# Mutating a nanobody against a cyclic nucleotide-binding domain protein

An arginine on a target helix stands out at this site, because the binder meets it with both a salt bridge and a backbone hydrogen bond. The target is a cyclic nucleotide-binding domain-containing protein from Actinomycetota, possibly just one domain of it, and the binder is a 124-residue nanobody.

Target sequence: MLTEIHHLREFKIFEELNERELEVIASIANTDEVETGTILTRVGTSPSTLYLIMKGLVSIMTSGPEGEQVTVDQVGPGHIVGWSALTGTQMYTASTVTAEPSTLIVINGRKLRQIFEVNNHIGYRVLKGIGYTLARRMAAIETKIAVNSGGKG

Starting nanobody: QVQLVESGGGLVQAGGSLRLSCAASERSLSKYDMGWFRQAPGKEREFVAAIIRSFSNTDYADSVKGRFTISRDNNKNTISLQMNSLKPEDTAVYYCAAAEDAIFYRRPESWDHWGQGTQVTVSS

The two are predicted to dock like this:
Amino acid sequence: MLTEIHHLREFKIFEELNERELEVIASIANTDEVETGTILTRVGTSPSTLYLIMKGLVSIMTSGPEGEQVTVDQVGPGHIVGWSALTGTQMYTASTVTAEPSTLIVINGRKLRQIFEVNNHIGYRVLKGIGYTLARRMAAIETKIAVNSGGKG
Amino acid sequence: QVQLVESGGGLVQAGGSLRLSCAASERSLSKYDMGWFRQAPGKEREFVAAIIRSFSNTDYADSVKGRFTISRDNNKNTISLQMNSLKPEDTAVYYCAAAEDAIFYRRPESWDHWGQGTQVTVSS
Repeated sequence: MLTEIHHLREFKIFEELNERELEVIASIANTDEVETGTILTRVGTSPSTLYLIMKGLVSIMTSGPEGEQVTVDQVGPGHIVGWSALTGTQMYTASTVTAEPSTLIVINGRKLRQIFEVNNHIGYRVLKGIGYTLARRMAAIETKIAVNSGGKG
Repeated sequence: QVQLVESGGGLVQAGGSLRLSCAASERSLSKYDMGWFRQAPGKEREFVAAIIRSFSNTDYADSVKGRFTISRDNNKNTISLQMNSLKPEDTAVYYCAAAEDAIFYRRPESWDHWGQGTQVTVSS
């Protein structure tokens, strides 16, 4: 299902884009409904897809000592997973799975990077927003790591 | 800069209702995720409800689902928590919270601005 512009406006990474710029992004975006337990990204695999959460909850996963999957944290509406598809890293850095029935905007990373190459203003604004989100996620994860290690500072 | 002020707390008998309100010093809460947390004596602050800016999504702690309703009033620049069928275990100080991006909204650490709190006491 094609994605409408007003849905894209709900995401901070697109906040600074005008209507015409959002139309370009919408032209390569699809809105999908997925069930609980749907794997969106797998750590170490080739990053191809960016996912934007309209509704639902997505777990960020890591491997435990015996290879079991452990939830590090969860993100909800207005947030994204799979941003490795935009940053040019060779692999996804985390595994993610839906924790409940979810509605996602699905964007092909190659097509989105091509848009950035043609229009650097779109690229700059979107990647700036991703940088802000990453910084906030990193701060939250650092706090959680300190608690889990028992070495709280 | 956002300063939050809660109101509407008080004493109520079990089974009763209260409506909490949270007003901001700034004119627009539309860019903020908003939430309610509560803290009972001797316990940690716990999540009650959130209304997330993106898609106006709402979520509730299991202990209050079906009894509490969070809502946003853009005309008055407030959020509210309607609390029905109150129980003694709902007794706590209730805090309003705001963040431009409450990534992990069920965790108190994801919230940037907090009110001073309003006491809710439910007698048996």

Numbering runs sequentially along each chain, without an antibody scheme. All structures are models, and every effect on binding is predicted from them rather than measured.

The arginine is target Arg136, engaged by Asp101 and Asp112 of the binder's CDR3 loop. That loop also lays Phe104 against target Asp73, Val75 and Ala140, while CDR2 covers target Pro77 and a patch around Glu10 and Phe11.

## Trial 1: Phe55Lys

Binder Phe55, in CDR2, rests against target His7, Glu10, Phe11 and Met54, and its backbone hydrogen-bonds to Glu10. Replacing it with lysine is predicted to diminish binding, so the starting design remains the running best. The variant cannot be placed reliably on the target. A flexible, charged side chain is probably a poor substitute for a ring on this partly hydrophobic patch.

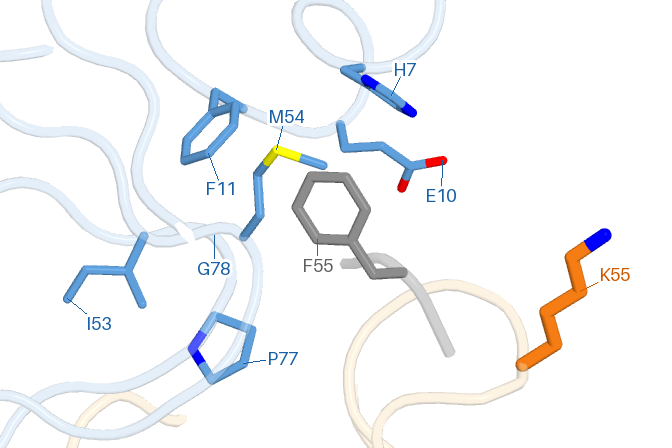
Phe55Lys laid onto the earlier pose, with the old side chain gray, the new one orange and target residues, including His7, Glu10, Phe11 and Met54, blue. Only one of the repeated predictions is pictured each time, with dashes for its possible hydrogen bonds; the description keeps to bonds found in a majority of the models.

## Trial 2: Asp101Thr

Threonine replaces binder Asp101, which hydrogen-bonds to target His79 and holds Arg136 through packing and its backbone. The variant ranks lower, and aspartate stays. Its pose is too uncertain to read, but threonine presumably cannot reproduce the carboxylate's charge and geometry beside these residues.

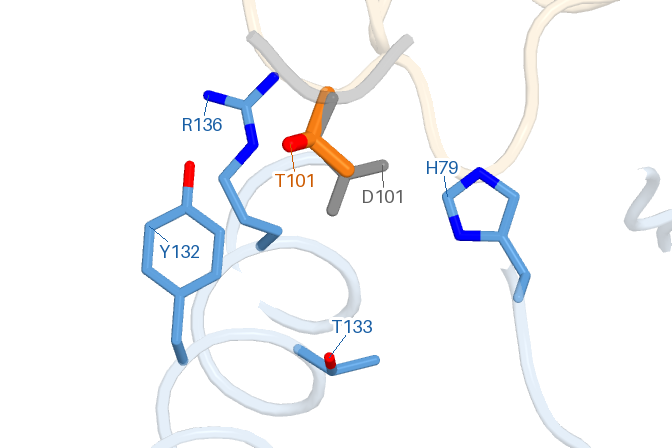
Asp101Thr with target His79, Tyr132, Thr133 and Arg136.

## Trial 3: Ser110Asp

Binder Ser110, in CDR3, only grazes target Arg136. With aspartate here, the design comes out behind in the prediction and is dropped. An acid near an arginine sounds attractive, but no dependable pose emerges. One possibility is that it crowds negative charge beside binder Asp101 and Asp112.

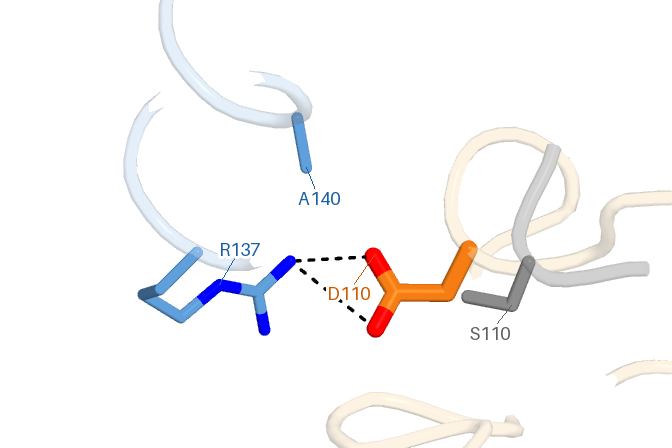
Ser110Asp with target Arg137 and Ala140.

## Trial 4: Ile52Met

In CDR2, binder Ile52 brushes target Pro77. Methionine leaves the prediction essentially unchanged, and the running best keeps isoleucine. The new side chain finds no consistent partner on the target, which suggests that neither residue contributes much directly.

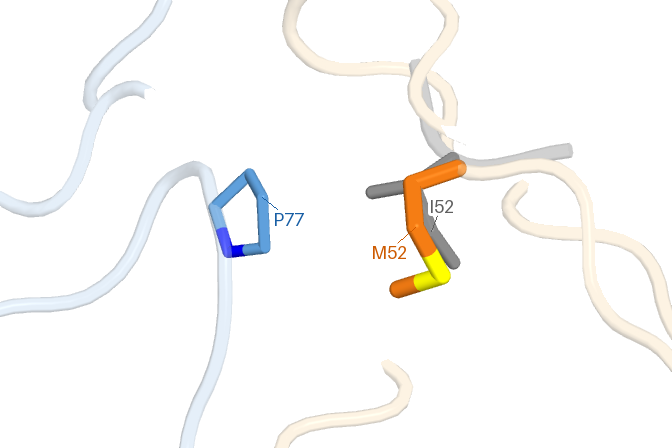
Ile52Met with target Pro77.

## Trial 5: Ser54Tyr

Binder Ser54 hydrogen-bonds to the backbone of target Glu10 and leans on Pro77. The tyrosine variant ranks about level and is not carried forward. Its ring lies against target Pro77 and Gly78, while binder Asn57 gains a hydrogen bond to the backbone of target Met54 and contact with target Lys55. These gains may offset the lost serine bond.

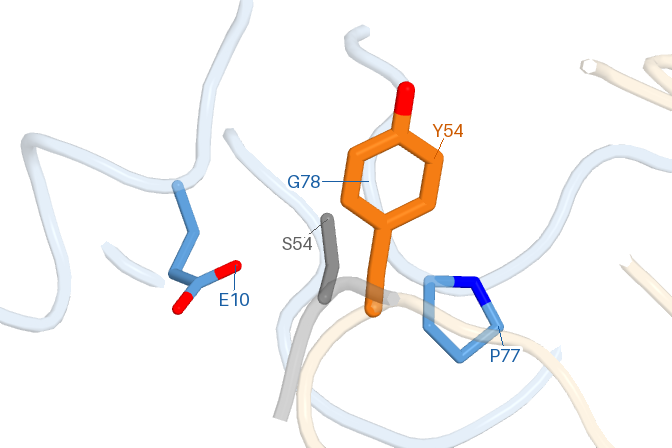
Ser54Tyr with target Glu10, Pro77 and Gly78.

## Trial 6: Asn57Ser

Binder Asn57, also against target Pro77, is shortened to serine. The predicted effect is positive, making this the running best. Serine touches the same proline, so the contacts do not explain the gain. A smaller side chain may simply fit more easily there.

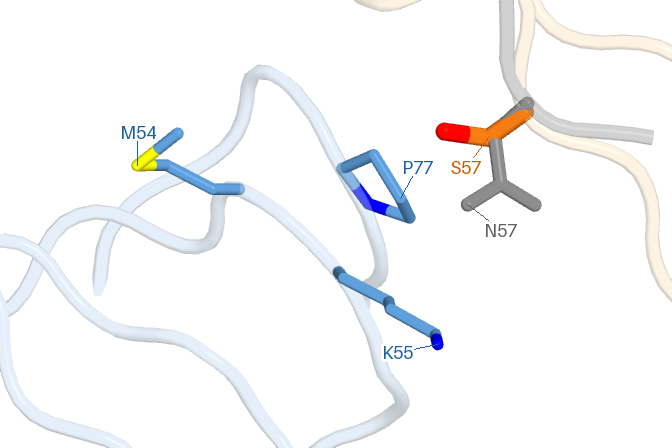
Asn57Ser with target Met54, Lys55 and Pro77.

## Trial 7: Arg53Glu

This mutation reverses the charge of binder Arg53, a CDR2 residue in glancing contact with target Glu10. The variant ranks far lower and is discarded. No trustworthy pose is available, although repulsion between the new glutamate and Glu10 is a reasonable guess.

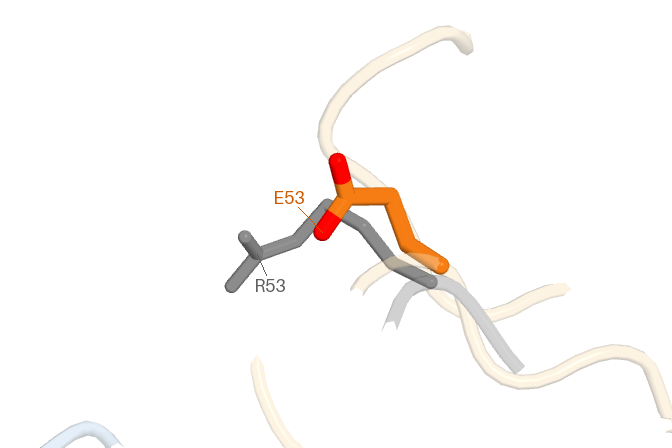
Arg53Glu, with no target residue near enough to be drawn.

## Trial 8: Tyr105Gln

Binder Tyr105, in CDR3, sits against target Leu57. Glutamine is predicted to boost binding and joins the running best. It lightly touches target Leu57, Gln74, Gly76 and Pro77. Elsewhere, binder Asp101 gains contact with target Lys12, though binder Arg53 also approaches that like charge. A flexible polar residue may suit this spot better than a ring, letting the loop settle differently.

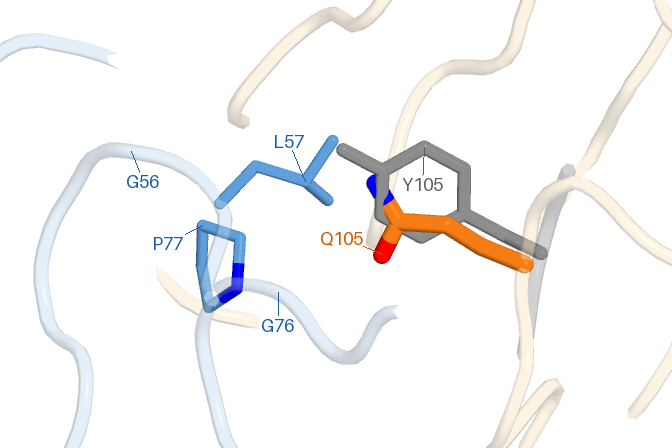
Tyr105Gln with target Gly56, Leu57, Gly76 and Pro77.

## Trial 9: Gln105Phe

Binder Gln105, with its light contacts around target Leu57 and Gly76, now becomes phenylalanine. The predicted effect is negative, so glutamine is retained. The ring returns to Leu57 much as tyrosine does, and binder Arg107 gains packing against target Asp73. Since both aromatics trail glutamine, the tyrosine hydroxyl is unlikely to be the main liability.

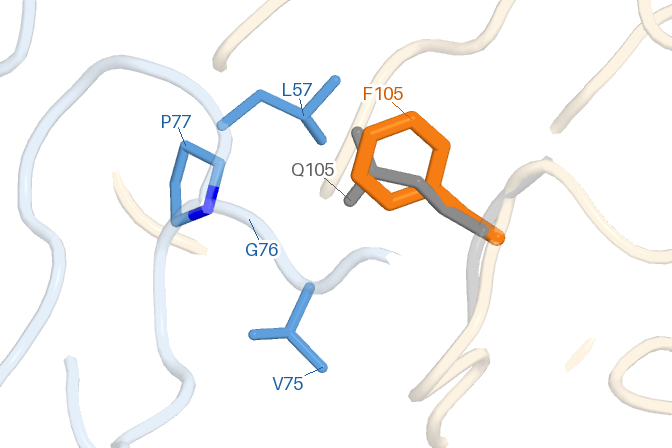
Gln105Phe with target Leu57, Val75, Gly76 and Pro77.

## Trial 10: Ile103Val

Binder Ile103, in CDR3, nestles against target His79, Arg136 and Arg137. Trimmed to valine, it comes out ahead in the prediction, and the mutation is kept. Valine has the same partners, while binder Asp101 now reaches target Tyr132 and the backbone of binder Ser110 hydrogen-bonds to Arg136. Losing a carbon plausibly lets CDR3 sit closer to the helix.

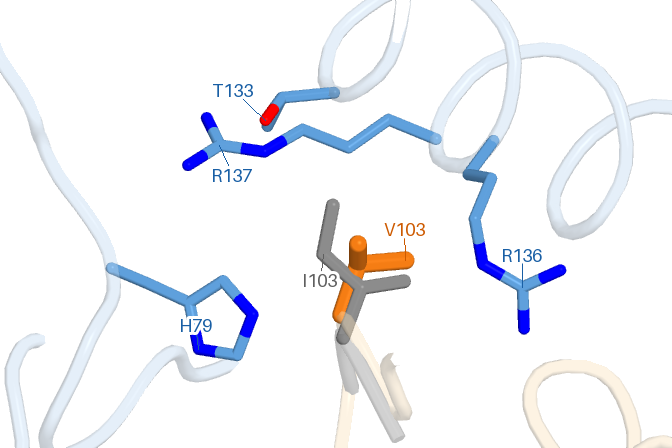
Ile103Val with target His79, Thr133, Arg136 and Arg137.

## Trial 11: Arg106Glu

Glutamate replaces binder Arg106, which skims target Leu57 and Gln74 from CDR3. The design falls far behind in the prediction, and arginine stays. Glutamate makes no lasting target contact, and binder Asp101 loses its contact with target Lys12. Those changes hardly explain so large an effect. The reversed charge may be unwelcome near target acids such as Asp73 and Glu100, or may disturb the loop.

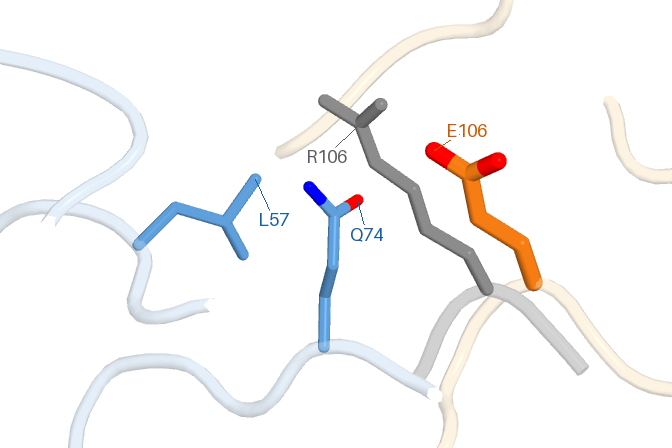
Arg106Glu with target Leu57 and Gln74.

## Trial 12: Ser54Gly

Binder Ser54, still hydrogen-bonded to the backbone of target Glu10, is reduced to glycine. This is predicted to diminish binding sharply and is not kept. Glycine has no stable contact, binder Phe55 loses target His7 and its bond to Glu10, and binder Asp101 loses its bond to target His79. Binder Arg53 and Lys65 form salt bridges with target Glu15 and Glu100, respectively, and the backbone of binder Ala102 bonds to His79.

Tyrosine gives up the serine hydrogen bond without a net penalty, so the likelier cause is glycine's flexibility, which could loosen CDR2 and shift the whole interface.

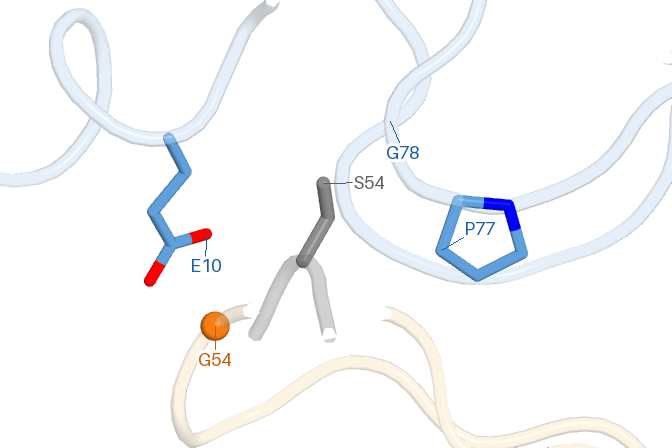
Ser54Gly with target Glu10, Pro77 and Gly78.

## Trial 13: Ser54Ala and Arg107Ser

Binder Ser54, the partner of target Glu10, becomes alanine, and binder Arg107 becomes serine. That CDR3 arginine forms a salt bridge with target Asp73 and bonds to the backbone of Val72, but also presses against the positively charged Lys144. The pair ranks higher and becomes the running best.

Ala54 rests on target Pro77, and Ser107 hydrogen-bonds to Asp73. Serine may relieve repulsion from Lys144, while alanine may preserve a backbone restraint that glycine lacks. Neither mutation is tested alone, so the credit cannot be assigned.

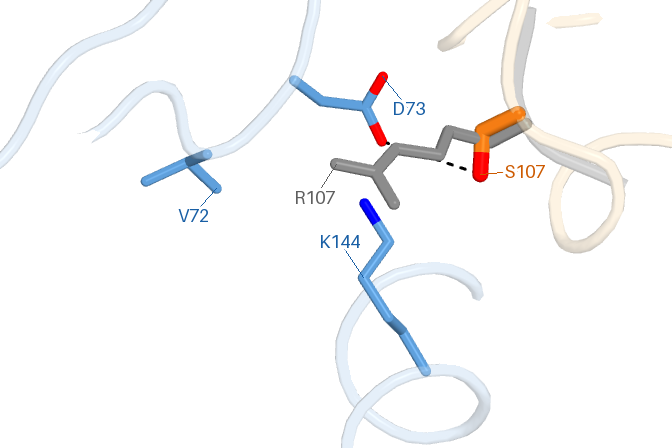
Arg107Ser with target Val72, Asp73 and Lys144.

## Trial 14: Arg53Tyr and Phe55Ile

Tyrosine replaces binder Arg53, at the fringe of target Glu10, and isoleucine replaces binder Phe55 on the patch of His7, Glu10, Phe11 and Met54. The predicted effect is strongly negative, and neither is adopted. Tyr53 has no regular partner, and Ile55 touches only target Glu10 and Pro77. New salt bridges from binder Lys65 and Arg106 to target Glu100 do not compensate. Losing the phenyl ring is a plausible cause, but both positions fare poorly when mutated singly to other residues, so either could be responsible.

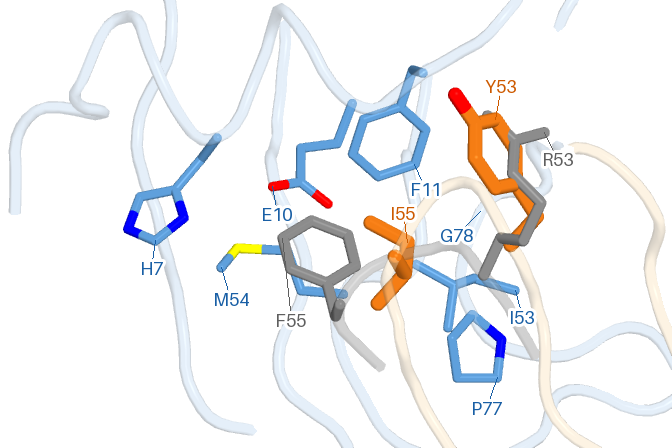
Arg53Tyr and Phe55Ile with target residues including His7, Glu10, Phe11, Met54 and Pro77.

## Trial 15: Gln105Ile

Binder Gln105, in loose contact with target Leu57, Gln74, Gly76 and Pro77, is changed to isoleucine. The variant ranks lower, leaving the running best as it is. Isoleucine settles against Gly76. An aliphatic residue now trails glutamine as the aromatics do, suggesting that polarity or flexibility matters more here than hydrophobic packing.

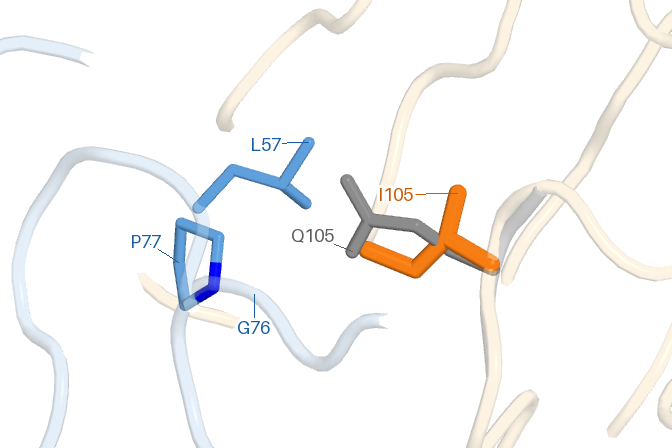
Gln105Ile with target Leu57, Gly76 and Pro77.

## The design with Ser54Ala, Asn57Ser, Ile103Val, Tyr105Gln and Arg107Ser

The best design overall comes from trial 13. It ranks far higher than the starting nanobody, and its interface is modelled with confidence.

Final nanobody: QVQLVESGGGLVQAGGSLRLSCAASERSLSKYDMGWFRQAPGKEREFVAAIIRAFSSTDYADSVKGRFTISRDNNKNTISLQMNSLKPEDTAVYYCAAAEDAVFQRSPESWDHWGQGTQVTVSS

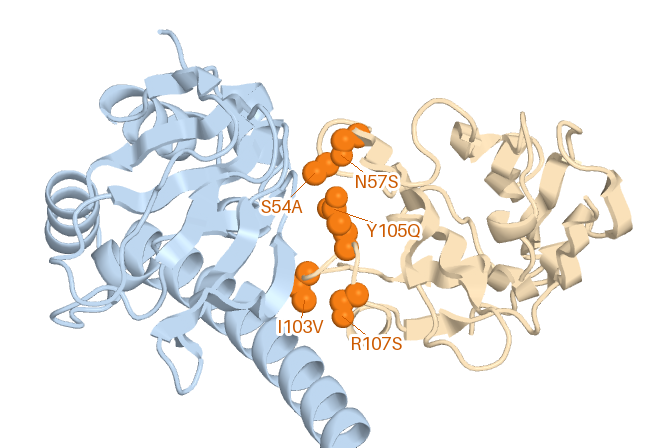
The whole final complex, with the target pale blue, the binder pale orange and side chains that differ from the start as orange spheres.

## What this target wants from a binder

In CDR2, the predictions favor phenylalanine at binder position 55, covering target His7, Glu10, Phe11 and Met54. Small residues at 54 and 57 sit well against target Pro77, although 54 also tolerates tyrosine.

In CDR3, they favor aspartate at 101 for target His79 and Arg136, a compact valine at 103 against Arg136 and Arg137, and polar glutamine at 105. Serine at 107, bonded to target Asp73, is favored in combination with Ala54. Binder Phe104, packed among target residues including Val75, Ala140 and Ile141, and Asp112, paired with Arg136, also appear to carry the interface, though neither is mutated.

The predictions disfavor glycine at binder position 54, lysine at 55, aromatic or hydrophobic residues at 105, and new acids at 53, 106 or 110. Arg53 and Arg106 deserve particular care: their modelled contacts are modest, yet reversing either charge carries a large predicted cost.